# Reading an Interface Residue by Residue: A Helical Minibinder on a YbjN Domain-Containing Protein

The target is a YbjN domain-containing protein from Myxococcota. Its partner is a 94-residue helical minibinder. Structures and binding outcomes alike are computed here, not measured.

Target sequence: MRRRGASFPADPGQGTLAHEHPTMSSSVETVEMMLLRSEAAHDLLAHGTWVVELDNARRSKIVVKVDDPIVLFSVPLGVMREDLEDREGLFRALLEFNFDLMHAAYSLHGQRVMLSGALETENLDENEFRAVMDDIAMALDQHLDTLTRWQLGAAAATPEA

Starting binder sequence: MTKPEEVEALMDKLERTVREELPEEARSDGYIIRDLEELMRNLREAYREYARTLTAESLRRFSFAAFYIAKFVVSYGLPEALEVIKEIAAVVER

Co-folded model of the target and the binder:
């Protein structure tokens, strides 16, 4: 039920407990707990933002961010280079890869290429959290070799050092 | 040094570290460098707004700016730059 703060009698729909400011700390604490319980290596990068190492063949790093009511799982693939050839081929490949994905999608932000997934923070559970991370890990193991054709995933075959 | 001064110095260190750590091929690419410059500008602007206002909204914007530069650093595999990002996080959370 949405809340519009009715004004009869100026009833703002403001029960003291029901109108607590949402805090980043409660969703942030939930996601941090899930990272800890999964035993995934992670480091804090900013409040509610972590770099996380996946348990895949590539030991890929992803960035996880809480922005209520969403937790974002983001796989940075790099910037399309100025000398990029065959942009149409790249975009076709990304769209075809999206057909295989259940929990994430490739997308563009300007010149940036990303693979991203999202879950709602409300009622988030460990099975959902793990399923997104596992699907992303499998997708990266299957797709990244093809993307090196367009020099994505910086430093070609091993984008991180 | 005040917290804002310390964070500003670390953001300068971050940009310097990224430029030095990027492989030569990336350093010479105009789109990659333009992206870095935009991300660093956005990080600095968001931090300054947060430092001035200390609101949940400005913190959220700073967190997004940090998220984007972190993704840049991770995508190129820049461990020294990533450590500077962690230093910034530690100072801001202090």
């Amino acid at each position: 039920m949405r809340r519009r703060g009715a004004s009869f009698p100026a009833d703002p729909g403001q029960g003291t407990l029901a109108h607590e400011h949402p805090t980043m700390s409660s969703s942030v604490e939930t996601v941090e707990m899930m990272l800890l319980r999964s035993e995934a290596a992670h480091d804090l990068l900013a409040h509610g933002t972590w770099v996380v190492e996946l348990d895949n063949a590539r030991r890929s790093k992803i960035v996880v961010k809480v922005d209520d009511p969403i937790v974002l799982f983001s796989v940075p693939l790099g910037v399309m280079r100025e000398d990029l050839e065959d942009r149409e081929g790249l975009f076709r490949a990304l769209l075809e890869f999206n057909f295989d994905l259940m929990h994430a999608a490739y997308s563009l932000h300007g010149q940036r290429v990303m693979l991203s997934g999202a879950l709602e923070t409300e009622n988030l559970d460990e099975n959902e959290f793990r399923a997104v991370m596992d699907d992303i890990a499998m997708a990266l193991d299957q797709h990244l070799d093809t993307l090196t054709r367009w020099q994505l995933g910086a430093a070609a075959a091993t984008p991180e050092a | 040094m005040t917290k804002p001064e310390e964070v500003e110095a670390l953001m300068d260190k971050l940009e310097r570290t990224v430029r030095e750590e990027l492989p030569e091929e990336a350093r010479s690419d105009g789109y990659i460098i333009r992206d870095l410059e935009e991300l660093m500008r956005n990080l600095r602007e968001a931090y300054r707004e947060y430092a001035r206002t200390l609101t949940a909204e400005s913190l959220r914007r700073f967190s997004f700016a940090a998220f984007y530069i972190a993704k840049f650093v991770v995508s190129y595999g820049l461990p020294e730059a990533l450590e500077v990002i962690k230093e910034i996080a530690a100072v801001v959370e202090r």

The starting design lays three helices across the target's strands. Helix 4 lies over the middle of the site: the binder's F64 and F67 rest on target residues such as K65 and L72, V74 covers V63 and P76, and R60 forms a salt bridge with D67. Helix 3 and the loop before it face the target's V79, R112 and the charged stretch R81, E82 and D83. Helix 5 covers the other edge, where the binder's L82, I85 and A89 meet L45, K86 pairs with D43, and E93 reaches H47. The surface is therefore mixed, with greasy patches bordered by charges of both signs.

Each variant below is compared with the template, the best design so far.

## 1. Y31Q

The first replacement is Y31Q, in helix 3 of the binder. In the template, Y31 lies against the target's R81, E82 and Q111, its aromatic ring covering the edge of the charged loop.

Introduce Y31Q and what you get is a large predicted decline in binding. The model finds no reliable placement for the variant, so its new contacts cannot be read. Glutamine keeps some polarity but lacks the ring, and that lost surface is a plausible cause. The template stays as it was.

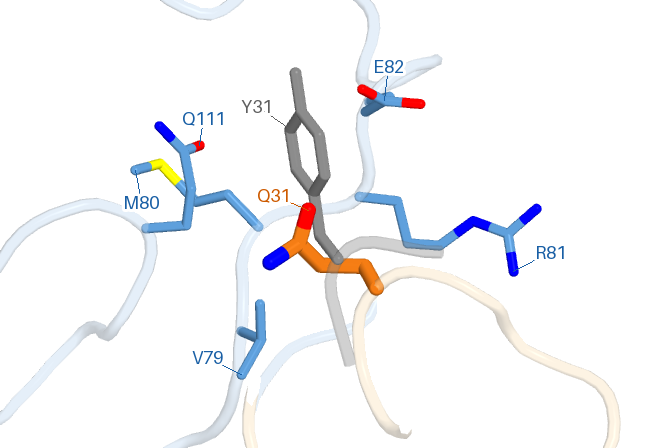
Close-up of Y31Q, with the old side chain gray, the new one orange and the target's V79, M80, R81, E82 and Q111 blue. Only one of the repeated predictions is pictured each time, with dashes for its possible hydrogen bonds; only those that persist from model to model count as bonds in the text.

## 2. L39R

L39R also falls in helix 3. The template's L39 is a neutral, greasy side chain resting against the target's R112.

Predicted status of L39R: affinity far below that of the running best. Again no trustworthy pose emerges, and no new contacts can be described. Arginine would bring a second positive charge towards R112, so repulsion is a likely contributor. The template is unchanged.

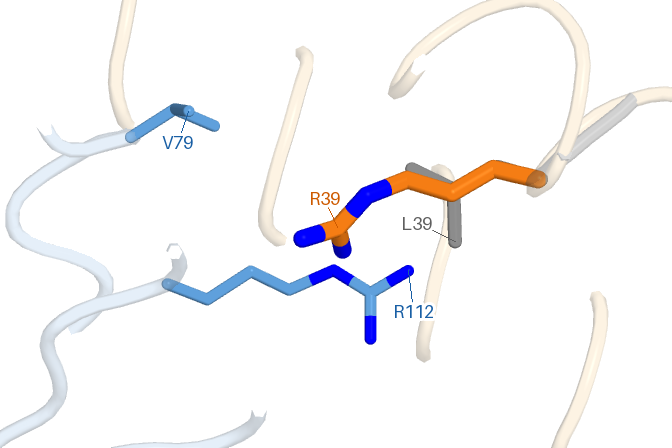
Close-up of L39R, the variant laid onto the earlier design's pose, with the target's V79 and R112.

## 3. I32W

I32W exchanges one hydrophobic residue of helix 3 for a much larger, aromatic one. The template's I32 touches the target's V79 and nothing else.

With I32W, the binder appears to bind the target about as tightly as before, by prediction. W32 makes no lasting contact with the target, and D29 loses its contacts with R81 and E82. Elsewhere, the binder's L59 now meets H47, while A89 and E93 reach L44. These gains may offset the losses, which would suit a position that contributes little. The template is retained.

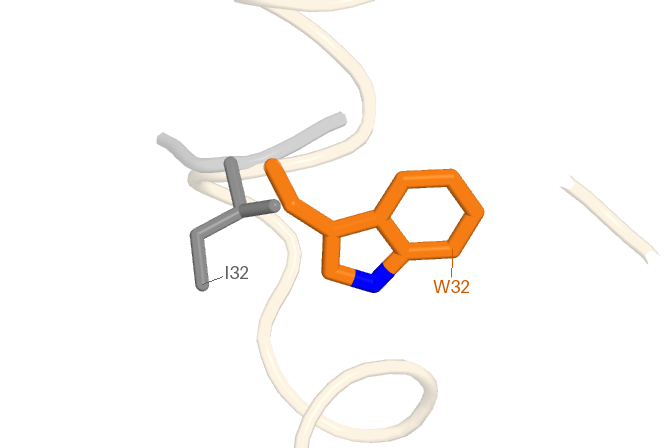
Close-up of I32W, the old binder laid onto the new pose; no target residue is close enough to be drawn.

## 4. E93R

E93R reverses a charge near the end of helix 5. The template's E93 lies against the target's H47 and hydrogen-bonds to its backbone.

E93R within the binding region of the binder strongly favors binding to the target, according to the prediction. R93 still rests against H47 and hydrogen-bonds to it. Nearby, L82 gains contact with V51 and A89 moves from L45 to A46, while K86 keeps only its salt bridge with D43. These modest shifts do not fully explain so large a gain; exchanging a negative charge for a positive one on an edge that includes the acidic D43 may help. This variant becomes the template.

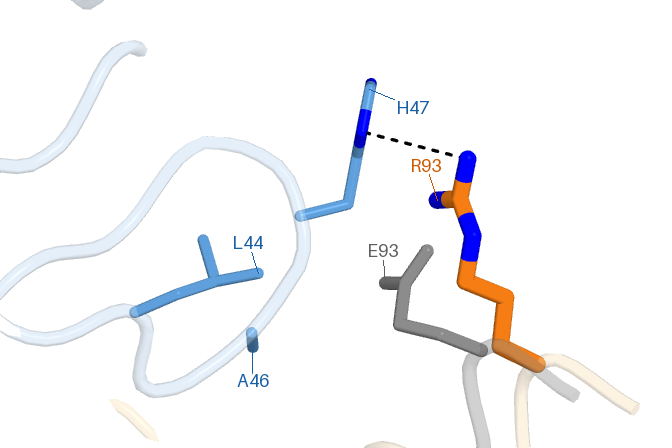
Close-up of E93R, with the target's L44, A46 and H47.

## 5. K71L

K71L replaces a charged side chain with a greasy one in the middle of helix 4. In the new template, K71 lies along the target's V63 and P76 and hydrogen-bonds to S74.

The K71L variant of the binder gains affinity in the prediction, a plain improvement. L71 covers V63, S74 and P76 without the hydrogen bond. The pose shifts: V74 now reaches V51 and Y76 meets A154, while D29 loses some contacts with R81 and E82. The likely reason is that leucine suits the hydrophobic V63 and P76 better than a charged lysine does. K71L is carried forward alongside E93R.

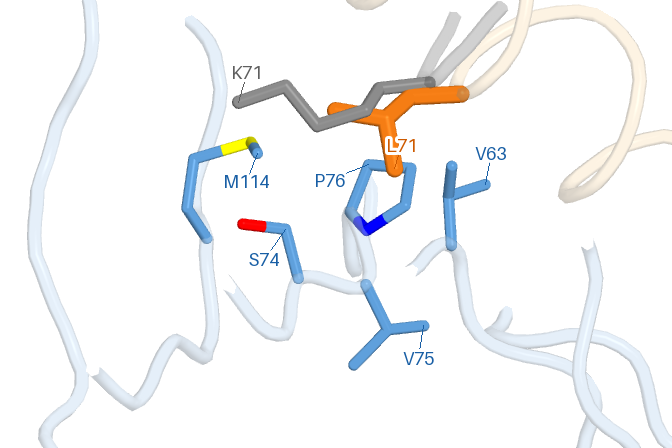
Close-up of K71L, with the target's V63, S74, V75, P76 and M114.

## 6. L39W

L39W returns to the helix 3 position facing R112, this time with a large aromatic side chain. The template's L39 still rests against that arginine.

Introduce L39W and what you get is no real shift in predicted binding. W39 turns up against H109 instead of R112, and the pose moves. D29 recovers contacts with R81 and E82, but R93 loses its hydrogen bond to H47 and Y76 leaves A154. Unlike arginine, tryptophan adds no charge beside R112, which may be why it is tolerated. The template stands.

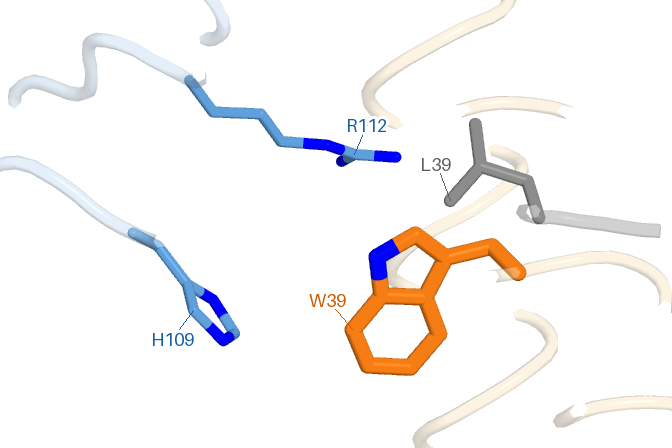
Close-up of L39W, with the target's H109 and R112.

## 7. L71F

L71F keeps position 71 hydrophobic but makes it bulkier and aromatic. The template's L71 covers the target's V63, S74 and P76.

Predicted status of L71F: affinity greatly diminished versus the running best. F71 actually touches more residues, namely S74, V75, P76, R112 and M114, but gives up V63. The pose shifts as well; R60 no longer lies against D67, and F64 leaves L72. Phenylalanine's extra size may disturb these neighbors, though the contact list alone does not settle it. The template keeps L71.

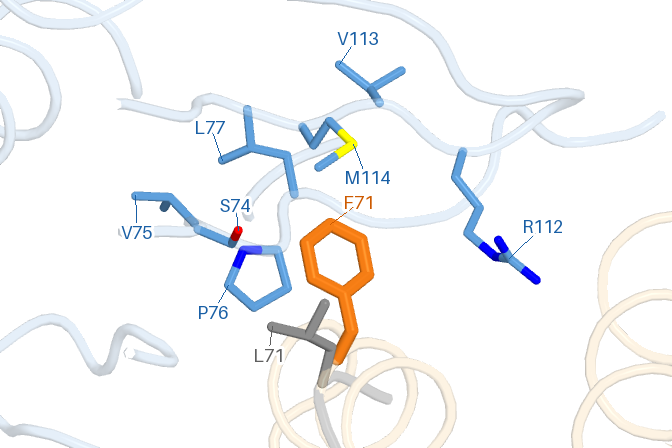
Close-up of L71F, with the target's S74, V75, P76, L77, R112, V113 and M114.

## 8. D29Q

D29Q removes a negative charge from the loop before helix 3. The template's D29 forms a salt bridge with the target's R81.

With D29Q, the binder appears to bind the target just as tightly, as far as the model can tell. Q29 has no lasting contact with the target, so the salt bridge is gone. Meanwhile the binder's R34 pairs with E82, and Y31 extends to V79 and M80. The new salt bridge may make up for the lost one. The template does not change.

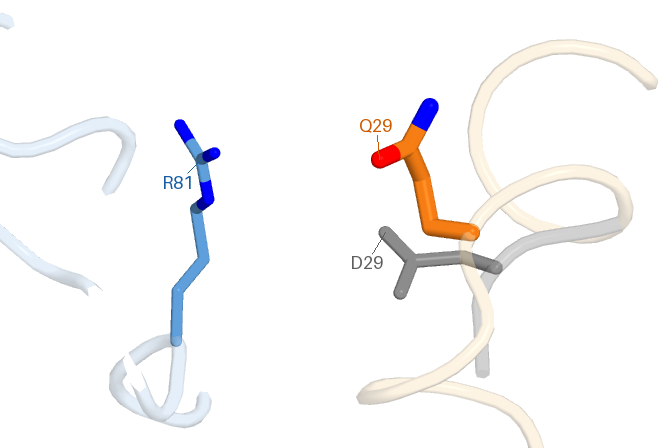
Close-up of D29Q, with the target's R81.

## 9. R60L

R60L takes the positive charge from the start of helix 4. The template's R60 lies against the target's D67 and forms a salt bridge with it.

R60L within the binding region of the binder strongly disfavors binding to the target, the model predicts. L60 has only marginal contact with D67. The pose shifts, bringing Y31 to Q111 and I32 to V79, while V74 loses V51 and Y76 loses A154. Leucine cannot answer the charge of D67, and that is the likeliest source of the loss. The template retains R60.

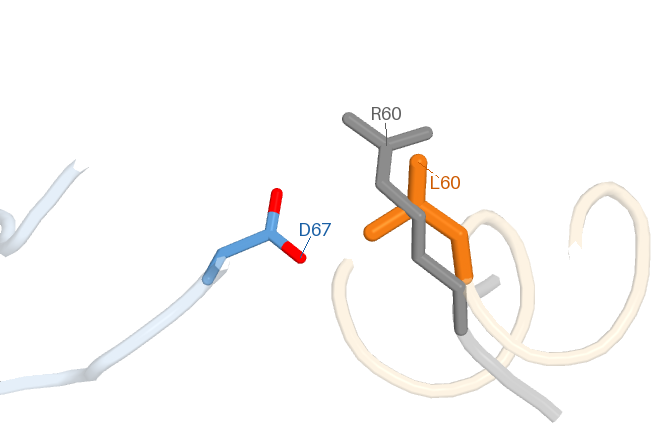
Close-up of R60L, with the target's D67.

## 10. Y31D

Y31D puts a small acid where a large aromatic stood. The template's Y31 covers the target's R81 and E82.

The Y31D variant of the binder roughly keeps its predicted affinity. D31 forms a salt bridge with R81 and hydrogen-bonds to the backbone of E82, although its charge also sits close to that of E82. Pairing with R81 may compensate for the missing ring, an option closed to the neutral glutamine of Y31Q. The template stays in place.

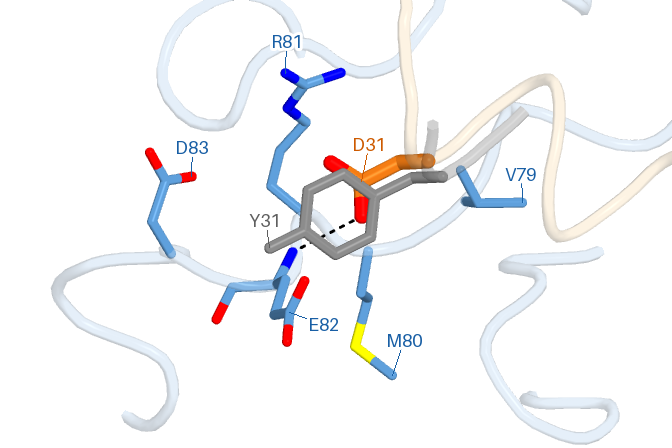
Close-up of Y31D, with the target's V79, M80, R81, E82 and D83.

## 11. Y31F

Y31F removes only the hydroxyl group from tyrosine. The ring it leaves behind is the part of Y31 that can cover R81 and E82 on the target.

Introduce Y31F and what you get is essentially unchanged binding, by prediction. F31 lies against V79 and R81, exchanging E82 for a hydrophobic neighbor. The hydroxyl therefore seems dispensable, while the aromatic surface is preserved. The template is not replaced.

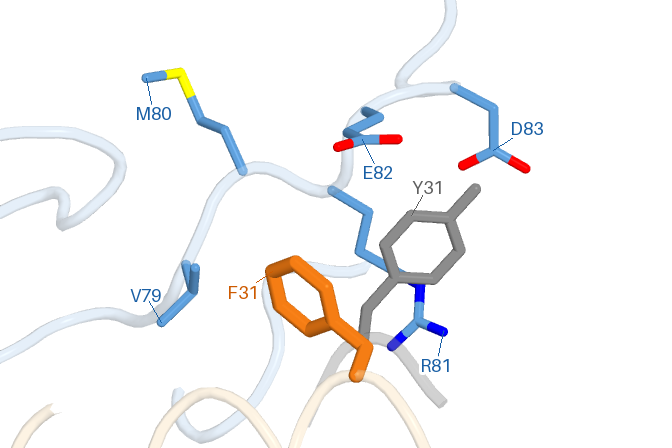
Close-up of Y31F, with the target's V79, M80, R81, E82 and D83.

## 12. S63D

S63D adds a negative charge to helix 4. The template's S63 hydrogen-bonds to the target's K65.

Predicted status of S63D: affinity about level with the running best. Despite the opposite charges, D63 hardly meets K65 and forms no salt bridge with it. The pose shifts; D29 regains contacts with R81 and E82, while R93 loses its hydrogen bond to H47. The S63 hydrogen bond probably contributes little. The template is kept.

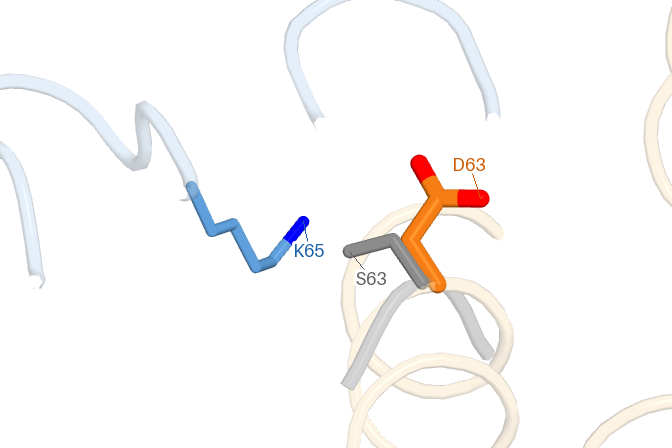
Close-up of S63D, with the target's K65.

## 13. D35E

D35E lengthens an acidic side chain in helix 3 without altering its charge. The template's D35 touches the target's V79 and R112 and forms a salt bridge with R112.

With D35E, the binder appears to hold the target about as tightly, in the model's estimate. E35 reproduces every one of those contacts; the only listed loss is Y76 against A154. Preserving the charge opposite R112 is the natural explanation. The template remains.

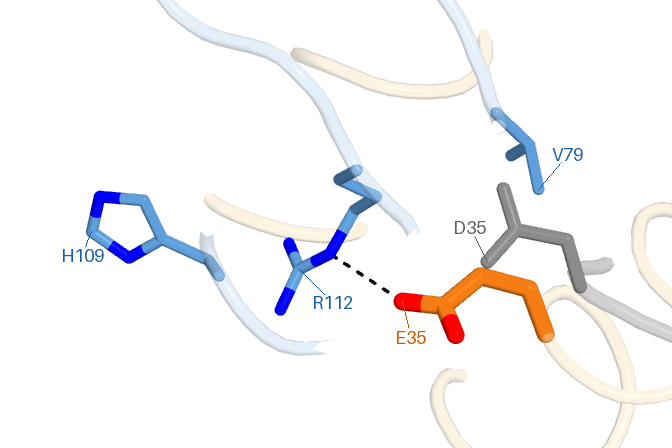
Close-up of D35E, with the target's V79, H109 and R112.

## 14. F64Y

F64Y adds a hydroxyl group to an aromatic residue in helix 4. The template's F64 rests on the target's K65, D67 and L72.

F64Y within the binding region of the binder has a near-neutral predicted influence on binding. Y64 keeps all three contacts and gains a hydrogen bond to D67. Elsewhere, V74 loses V51 and Y76 loses A154, which may cancel that gain. The template still carries F64.

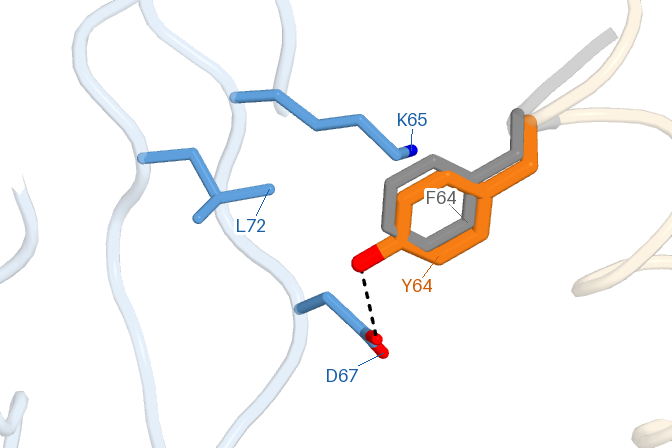
Close-up of F64Y, with the target's K65, D67 and L72.

## 15. F64A

F64A cuts the same side chain down to a single methyl group. The ring at stake is the one covering K65, D67 and L72 on the target.

The F64A variant of the binder loses much of its predicted affinity. A64 keeps only a trace of contact with K65, and R60 no longer lies against D67. Since tyrosine is tolerated here, the missing aromatic bulk is the probable cause. The template is unchanged.

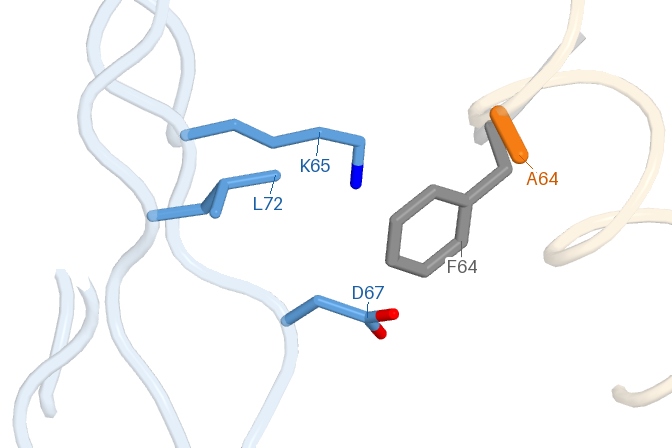
Close-up of F64A, with the target's K65, D67 and L72.

## The best design

The overall best is the starting design with E93R + K71L, predicted to bind far better than the start.

Final binder sequence: MTKPEEVEALMDKLERTVREELPEEARSDGYIIRDLEELMRNLREAYREYARTLTAESLRRFSFAAFYIALFVVSYGLPEALEVIKEIAAVVRR

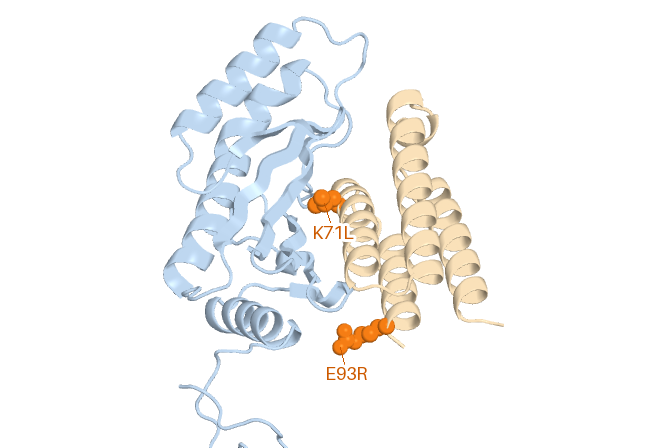
The whole final complex, target pale blue and binder pale orange, with the side chains that differ from the start as orange spheres.

## What this target wants from a binder

The predictions favor a binder whose helix 4 carries the center of the interface. Position 64 needs an aromatic ring over K65, D67 and L72; phenylalanine and tyrosine serve alike, alanine does not. Position 60 favors a positive charge opposite D67. Position 71 favors leucine over V63 and P76, ahead of both lysine and the bulkier phenylalanine.

On helix 3, position 35 suits an acid facing R112, of either length. Position 39 accepts leucine or tryptophan, but a positive charge beside R112 is best avoided. Position 31 works with an aromatic ring or with an acid that can pair with R81; glutamine, tried only in the starting design, fares badly. On helix 5, arginine is strongly preferred to glutamate at position 93, beside H47, though the contacts only partly show why.

Positions 29, 32 and 63 look forgiving to the single replacements tried. The wider lesson is to match charge where the target is charged, keep greasy surface where it is greasy, and not to count contacts as proof: L71F touches more residues, yet is predicted to bind far less well.